Researcher: The site on this DUF4219 domain-containing protein from grasses (Poaceae) is mostly helical, with nonpolar side chains scattered among lysines and acids. How can a minibinder cover the greasy patches while accommodating the charges?

The target is: MGCIKDIPTLKGDNYAEWKRKLDLAFILGEVDWVLITPCPIEPAELIKGENESDADWQKRQRDNAPLVMSYDIEQKKWSLANKKCLAVVKNTIEPTILGSIPECDAVSEYLERIKSQFTGSSKTYAT

The starting binder is: SLEEIIDAIYELMLGLLEEIDDLYEKIEDIDEDDIAEYFDVDEFLEEYDDDDDDDDDEDESLFEKADEYFDEFDALLREYYAIAEELERSQ

In silico complex, binder last:
């Protein structure tokens, strides 16, 4: 992302500015989709039918093979984007605040936890 | 034969998945602080092509290589589906 250096450190009084810069960085880095896309779901395992011919079974296996491989690739794409986003988030938060946020696997959930800490208070500082 | 071609494409896709798995193992070993540096450097190196002061203009980053492998896999998958459709028509 071409804007990671421009993200201010999240402190008690700049959540809105931090979030805006963070969102821009994710868009420019083309990882923002991970915030709204769930981790892909593994396809169901194929089982040969009792009356299924070998030819029909082979066709179903051939049709299924790319779905399984596509799942594996899409899961890895998701995991990489998620890992990048988490790294950026955690490296732009003041250490004392970082220590107060429960760990989770998805950056989307992690961001909701951060948001909850700041939007449940009237202490937001606009400048 | 078309069956031989689609099987060859499948084997290429499997090999690429193995390369991607190996790459992810390396990425998983990187501390989160270090990942942010790799990510930042990767983005700036792509847009800033001044290589005079860049002591780390070594091979492409792990993240950049991952993106290249993903693109290669997507191309193979497209070919796989094209051959699979042709096989169905040649029955």
């Amino acid at each position: 992302m071409g804007c990671i250096k421009d993200i201010p450190t999240l402190k008690g009084d700049n959540y809105a500015e931090w979030k805006r810069k963070l969102d821009l960085a994710f868009i420019l880095g083309e990882v923002d989709w991970v915030l709204i896309t769930p981790c892909p779901i593994e396809p169901a395992e194929l089982i040969k039918g009792e009356n299924e011919s070998d030819a029909d079974w082979q066709k179903r296996q051939r049709d299924n093979a790319p779905l399984v491989m596509s799942y594996d690739i899409e899961q890895k794409k998701w995991s990489l984007a998620n890992k990048k986003c988490l790294a950026v988030v955690k490296n732009t938060i003041e250490p004392t605040i970082l220590g107060s946020i429960p760990e989770c696997d998805a950056v989307s959930e992690y961001l909701e936890r951060i948001k909850s800490q700041f939007t449940g208070s009237s202490k937001t500082y606009a400048t | 034969s078309l069956e031989e071609i689609i099987d060859a494409i499948y084997e290429l896709m499997l090999g690429l998945l193995e390369e991607i798995d190996d790459l992810y193992e390396k990425i998983e070993d990187i501390d989160e602080d270090d990942i942010a540096e790799y990510f930042d450097v990767d983005e700036f190196l792509e847009e800033y092509d001044d290589d005079d002061d860049d002591d780390d203009d070594e091979d492409e980053s792990l993240f950049e290589k991952a993106d290249e492998y993903f693109d290669e896999f997507d191309a193979l998958l497209r070919e796989y589906y094209a051959i699979a459709e042709e096989l169905e028509r040649s029955q």

Modeller: All structures and binding outcomes here are model predictions, not measurements. The binder's first and third helices lie along the target from Pro66 to Leu80, while its second reaches target Lys84 and Ala87. Each candidate is compared with the incumbent, the best design so far.

Researcher: What does Y81N do?

Modeller: It is predicted to bind far worse. Binder Tyr81 rests against target Pro66, and with asparagine there is no reliable pose. A small polar amide probably cannot replace an aromatic face against the proline ring.

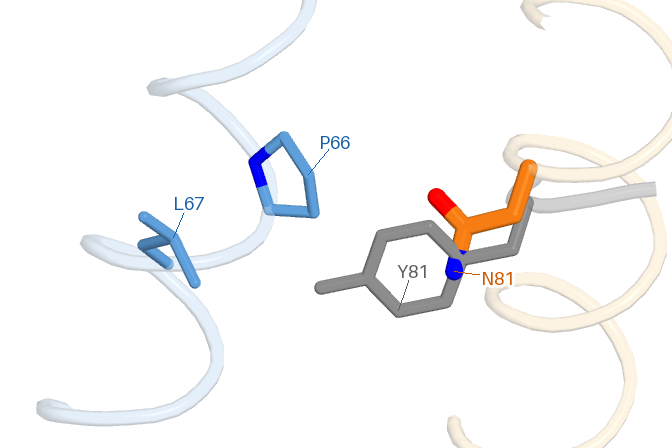
Y81N laid onto the earlier pose near target Pro66 and Leu67, with the old side chain gray, the new one orange and target residues blue. Throughout, dashed lines are the polar contacts of just the one model drawn; only those that persist from model to model count as bonds in the text.

Researcher: And L14V, Y24E, D33S and F70E together?

Modeller: Predicted affinity is much lower. Binder Val14 only grazes target Met69. Binder Glu24 forms a salt bridge with target Lys76 but gives up Ser79 and Leu80, while binder Glu70 keeps only target Ile73 from the phenylalanine's broad patch. Lost nonpolar cover may outweigh the new ion pair.

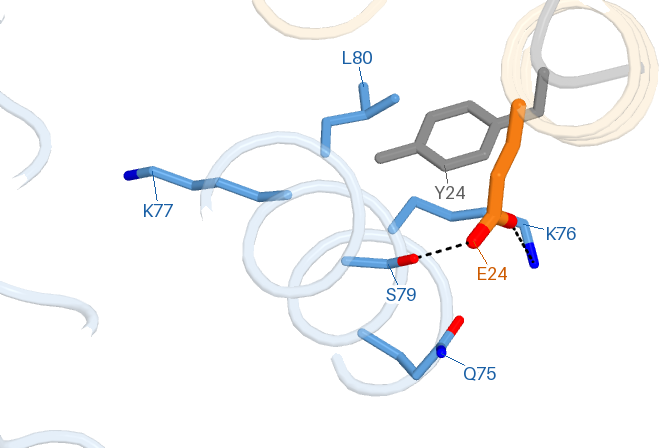
Y24E with target Lys76, Ser79 and Leu80.

Researcher: What about E28Y, F73M, D74E and L87D?

Modeller: This candidate underperforms badly in silico, and no dependable pose emerges. In the incumbent, binder Phe73 covers target Met69 and Ile73, and binder Asp74 pairs with target Lys77. Disturbing either could matter, but the mutations cannot be separated.

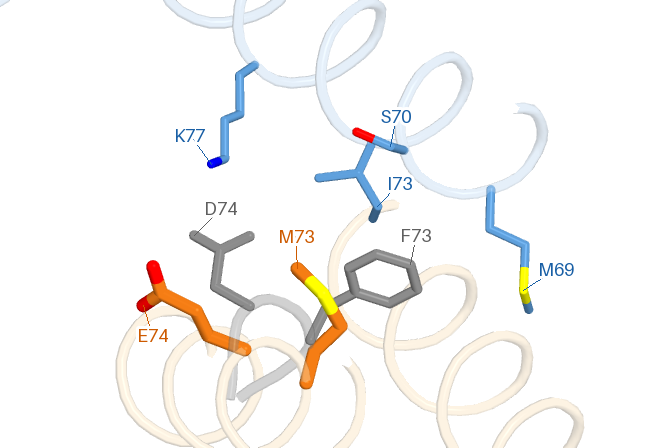
D74E and F73M laid onto the earlier pose near target Met69, Ile73 and Lys77.

Researcher: How do D21Y, F63N, Y80V and E88V fare?

Modeller: Predicted binding is greatly reduced. Binder Tyr21 hydrogen-bonds to target Asp72, replacing an acid that sat near that like charge but paired with target Lys76. Binder position 63 largely releases target Leu80 and Lys84, position 80 loses target Arg62 and Pro66, and position 88 loses its salt bridge to target Lys59.

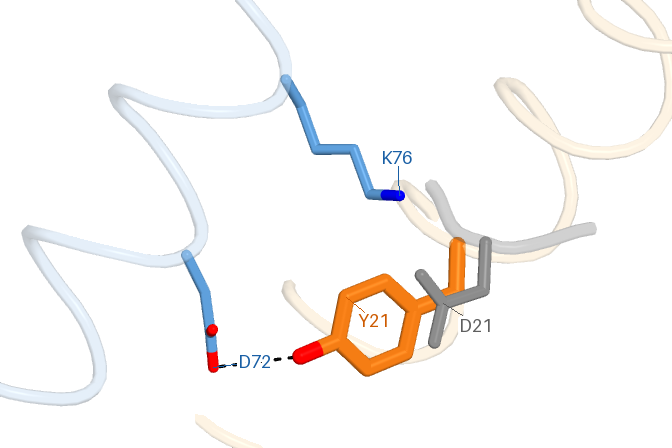
D21Y with target Asp72 and Lys76.

Researcher: Suppose the mutations are I6E, L14Q, L17F and E28D.

Modeller: That candidate is far less likely to bind, by the model, and its placement is uncertain. Binder Leu17 normally fits against target Met69, Asp72 and Ile73. A rigid ring might crowd that spot, though nothing isolates it.

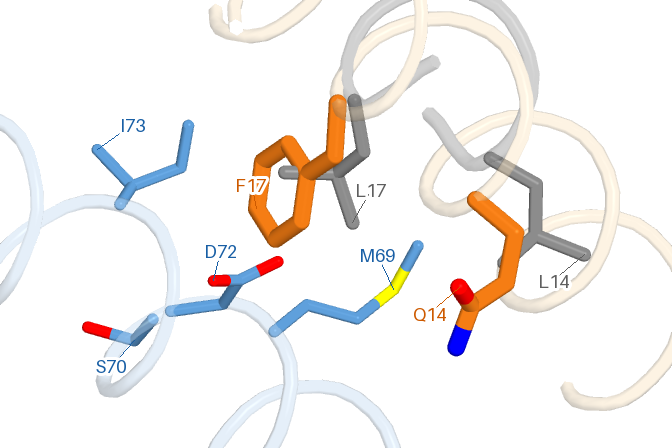
L17F and L14Q laid onto the earlier pose near target Met69, Asp72 and Ile73.

Researcher: What happens with Y80L alone?

Modeller: It is predicted to bind worse. Binder Tyr80 lies on target Pro66 and hydrogen-bonds to the backbone of target Arg62. The leucine meets target Pro95 in a different pose, suggesting that nonpolar character alone does not hold this end in place.

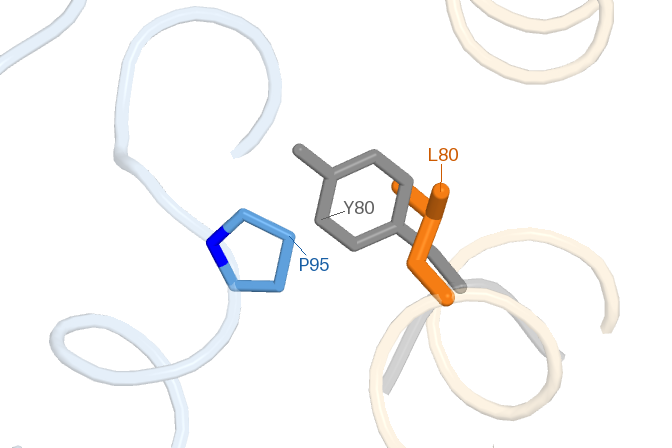
Y80L near target Pro95, with the old binder laid onto the new pose.

Researcher: And F39L, L77I, L87Q and E88M?

Modeller: Predicted affinity is far lower, and the binder docks differently. Its position 77 moves from target Pro66 to Asn91, while positions 39 and 88 let go of target Lys84 and Lys59. Even conservative swaps alter shape, but no single mutation can be blamed.

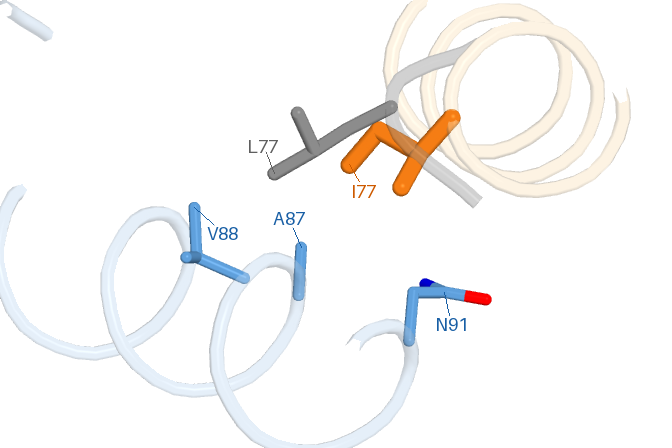
L77I near target Ala87, Val88 and Asn91, with the old binder laid onto the new pose.

Researcher: What does L14K do?

Modeller: It is predicted to bind better and becomes the incumbent. Binder Leu14 sits against target Met69, which the lysine only brushes, so the contacts do not explain the gain. Perhaps a positive charge suits this very acidic binder.

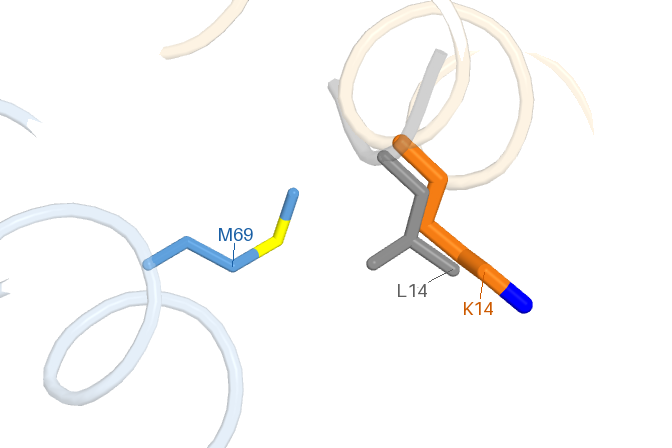
L14K with target Met69.

Researcher: What about E43V?

Modeller: Predicted binding is essentially unchanged, so the incumbent stays. Neither side chain holds a lasting target contact. Binder Phe39 newly reaches target Ala25 and Phe26, without evident benefit.

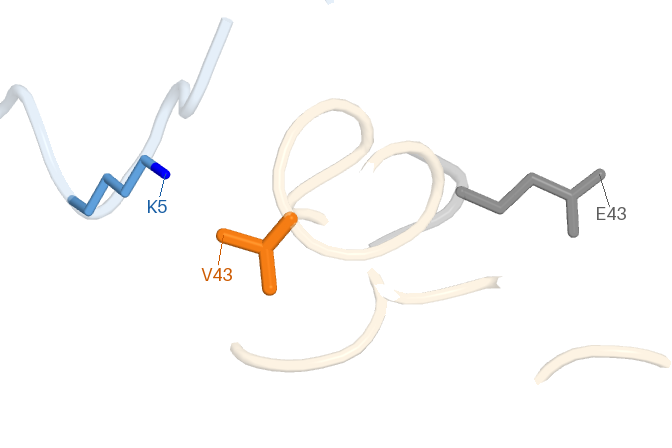
E43V near target Lys5, with the old binder laid onto the new pose.

Researcher: And I35M?

Modeller: Predicted affinity is about the same, and the mutation is not kept. Like the isoleucine, binder Met35 touches target Lys83 and Ala87. It adds Lys84, while binder Glu32 loses packing against target Lys90. Either nonpolar chain seems acceptable.

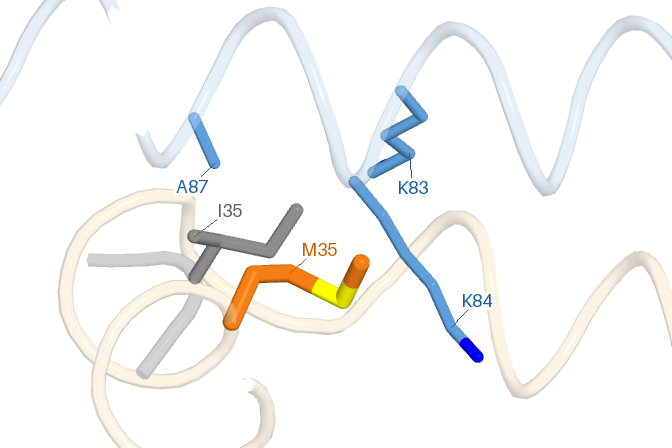
I35M with target Lys83, Lys84 and Ala87.

Researcher: How do F39R, F44L, E46Y and L77R fare?

Modeller: They underperform in silico. Binder Arg77 leaves target Pro66 for a hydrogen bond to Ser70 and a salt bridge with Glu74, but approaches the target's positive Lys77. Binder position 39 loses target Lys84, while binder Tyr46 finds target Leu28 and Gly29. The new contacts apparently fail to repay the losses.

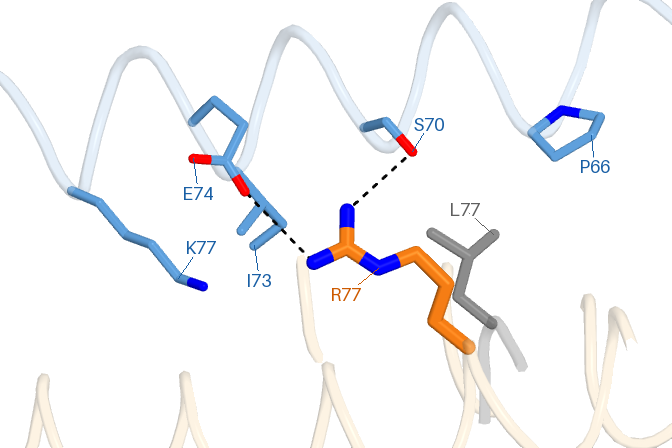
L77R with target Pro66, Ser70, Glu74 and Lys77.

Researcher: What if I35M comes with E46L, L77D and L87F?

Modeller: Predicted binding is reduced. Binder Met35 retains target Lys83 and Ala87, and was neutral alone. Binder positions 46 and 87 make no firm contact. Suspicion falls on binder Asp77, which abandons target Pro66 and scarcely reaches Ser70.

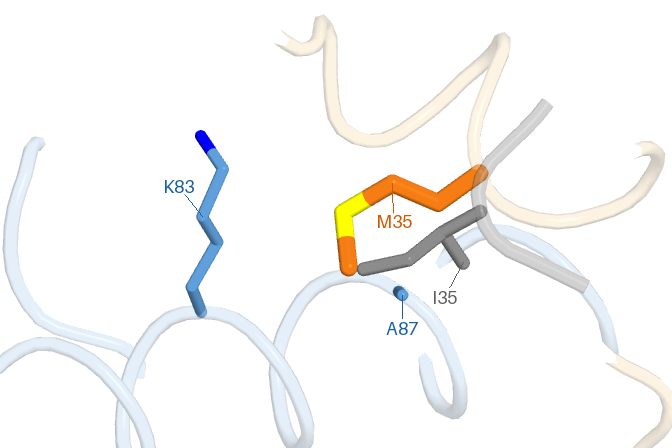
I35M with target Lys83 and Ala87.

Researcher: What does F70L do by itself?

Modeller: It is less likely to bind, by the model. Binder Phe70 spans target Ile73, Lys76, Lys77 and Leu80. Leucine keeps only Ile73 and Lys77, and the pose shifts. The ring's breadth probably matters, since the carbon stems of lysines also offer packing surface.

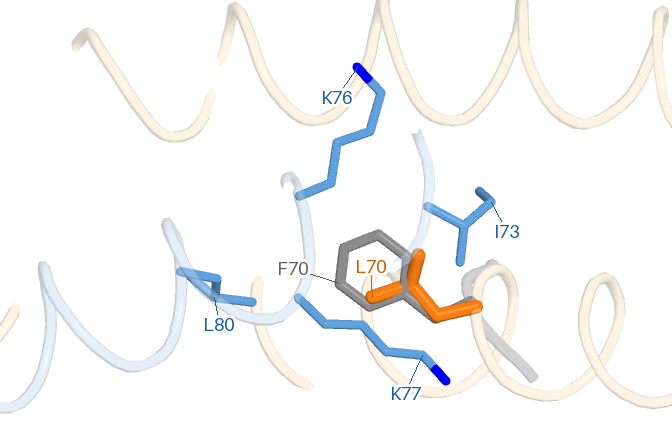
F70L with target Ile73, Lys76, Lys77 and Leu80.

Researcher: And Y80K?

Modeller: Predicted affinity is much lower. The lysine hardly reaches target Pro66, and binder Tyr81 loses that proline too. Binder Tyr24 parts from target Leu80, and binder Glu88 from target Lys59. The tyrosine seems to steady contacts well beyond its own.

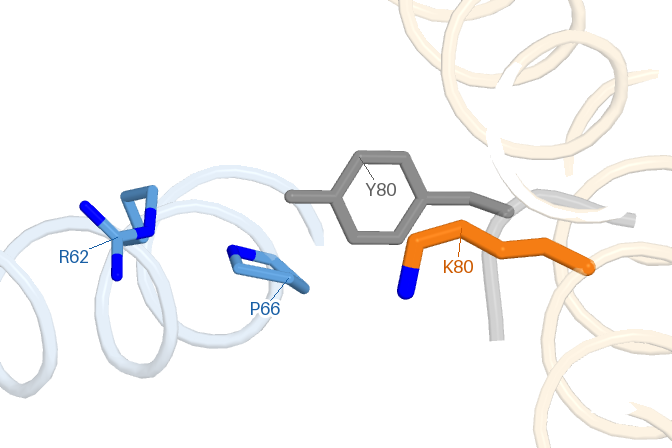
Y80K with target Arg62 and Pro66.

Researcher: What about I6R, E47L, F70L and D74H?

Modeller: This candidate is predicted to bind worse. Binder Leu70 again covers less of the target. Binder Arg6 brings positive charge near target Arg62, and binder His74 trades the salt bridge with target Lys77 for a hydrogen bond to target Glu74. Binder Leu47 gains target Lys5, but the combination still falls short.

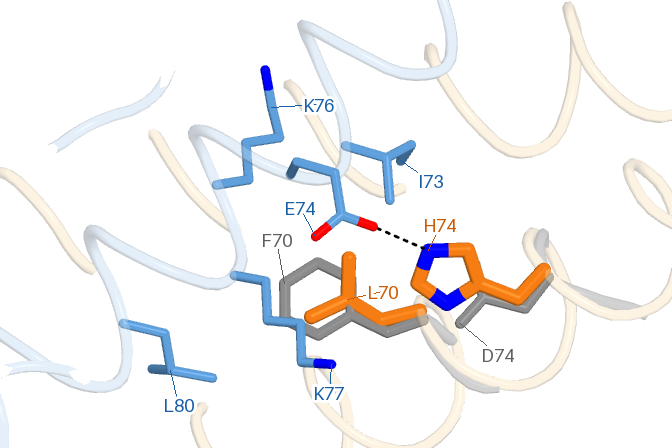
F70L and D74H with target Ile73, Glu74, Lys77 and Leu80.

Researcher: And M13I, E28D, E46Q and L87F?

Modeller: Predicted binding is reduced. Binder Ile13 still meets target Met69, and the other mutated positions remain marginal. Binder Leu17 loses target Asp72, and binder Glu88 nears the like-charged target Asp63, but the cause is unclear.

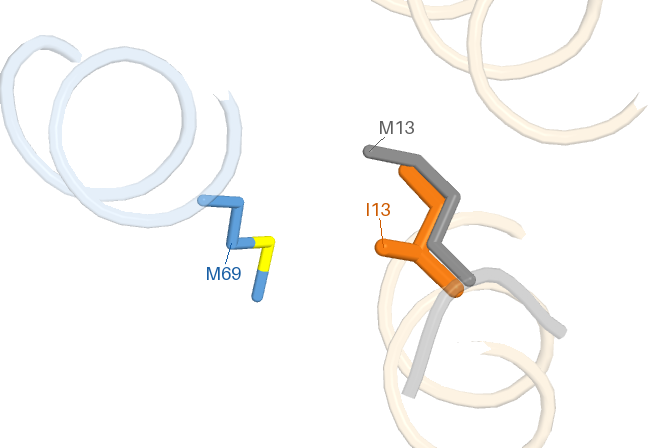
M13I with target Met69.

Researcher: How do Y24F, E37K, D42V and E47Q fare?

Modeller: They outperform in silico, giving a new incumbent. Binder Phe24 keeps target Lys76 and Leu80 but loses Ser79 and its hydrogen bond. The other mutations remove acids without making stable target contacts. Reduced negative charge may help, although E43V alone was neutral, and no mutation can take individual credit.

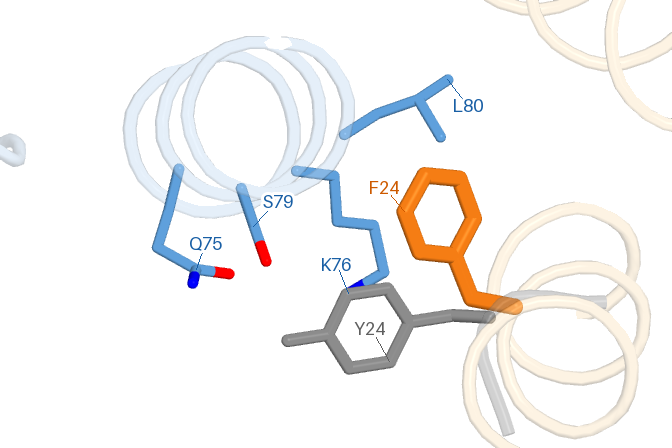
Y24F with target Lys76, Ser79 and Leu80.

Researcher: Which design is best overall?

Modeller: The one carrying L14K, Y24F, E37K, D42V and E47Q. It is predicted to bind far better than the start, with a confidently modelled interface.

Its sequence is: SLEEIIDAIYELMKGLLEEIDDLFEKIEDIDEDDIAKYFDVVEFLEQYDDDDDDDDDEDESLFEKADEYFDEFDALLREYYAIAEELERSQ

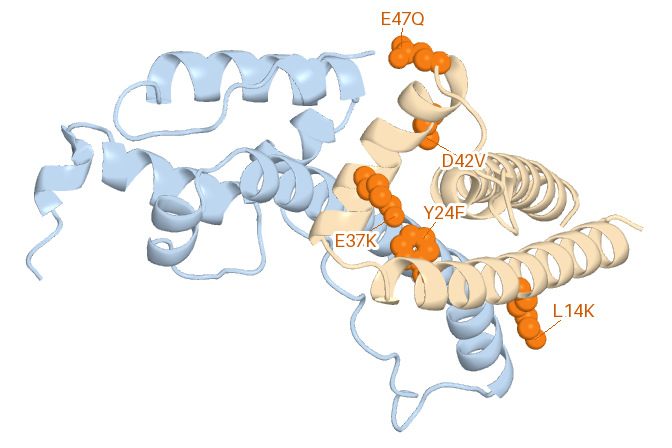
The final complex, with the target pale blue, the binder pale orange and side chains that differ from the start as orange spheres.

Researcher: So what does this target want from a binder?

Modeller: The predictions favor broad nonpolar cover along its helical face. Single mutations support aromatic side chains at binder positions 80 and 81, against target Pro66, and at 70, across target Ile73 and the neighboring lysines. Binder position 35 accepts isoleucine or methionine, and 14 prefers lysine to leucine.

With less direct evidence, they favor keeping binder Leu77 on target Pro66, binder Met13, Leu17 and Phe73 around target Met69, and rings at binder positions 24, 39 and 63 toward target Leu80 and Lys84. Binder Asp21, Glu32, Asp74 and Glu88 pair with target lysines, while some acids outside the interface appear dispensable. Avoid shrinking the aromatic anchors or replacing the Pro66 contacts with charges, even where a new salt bridge is on offer.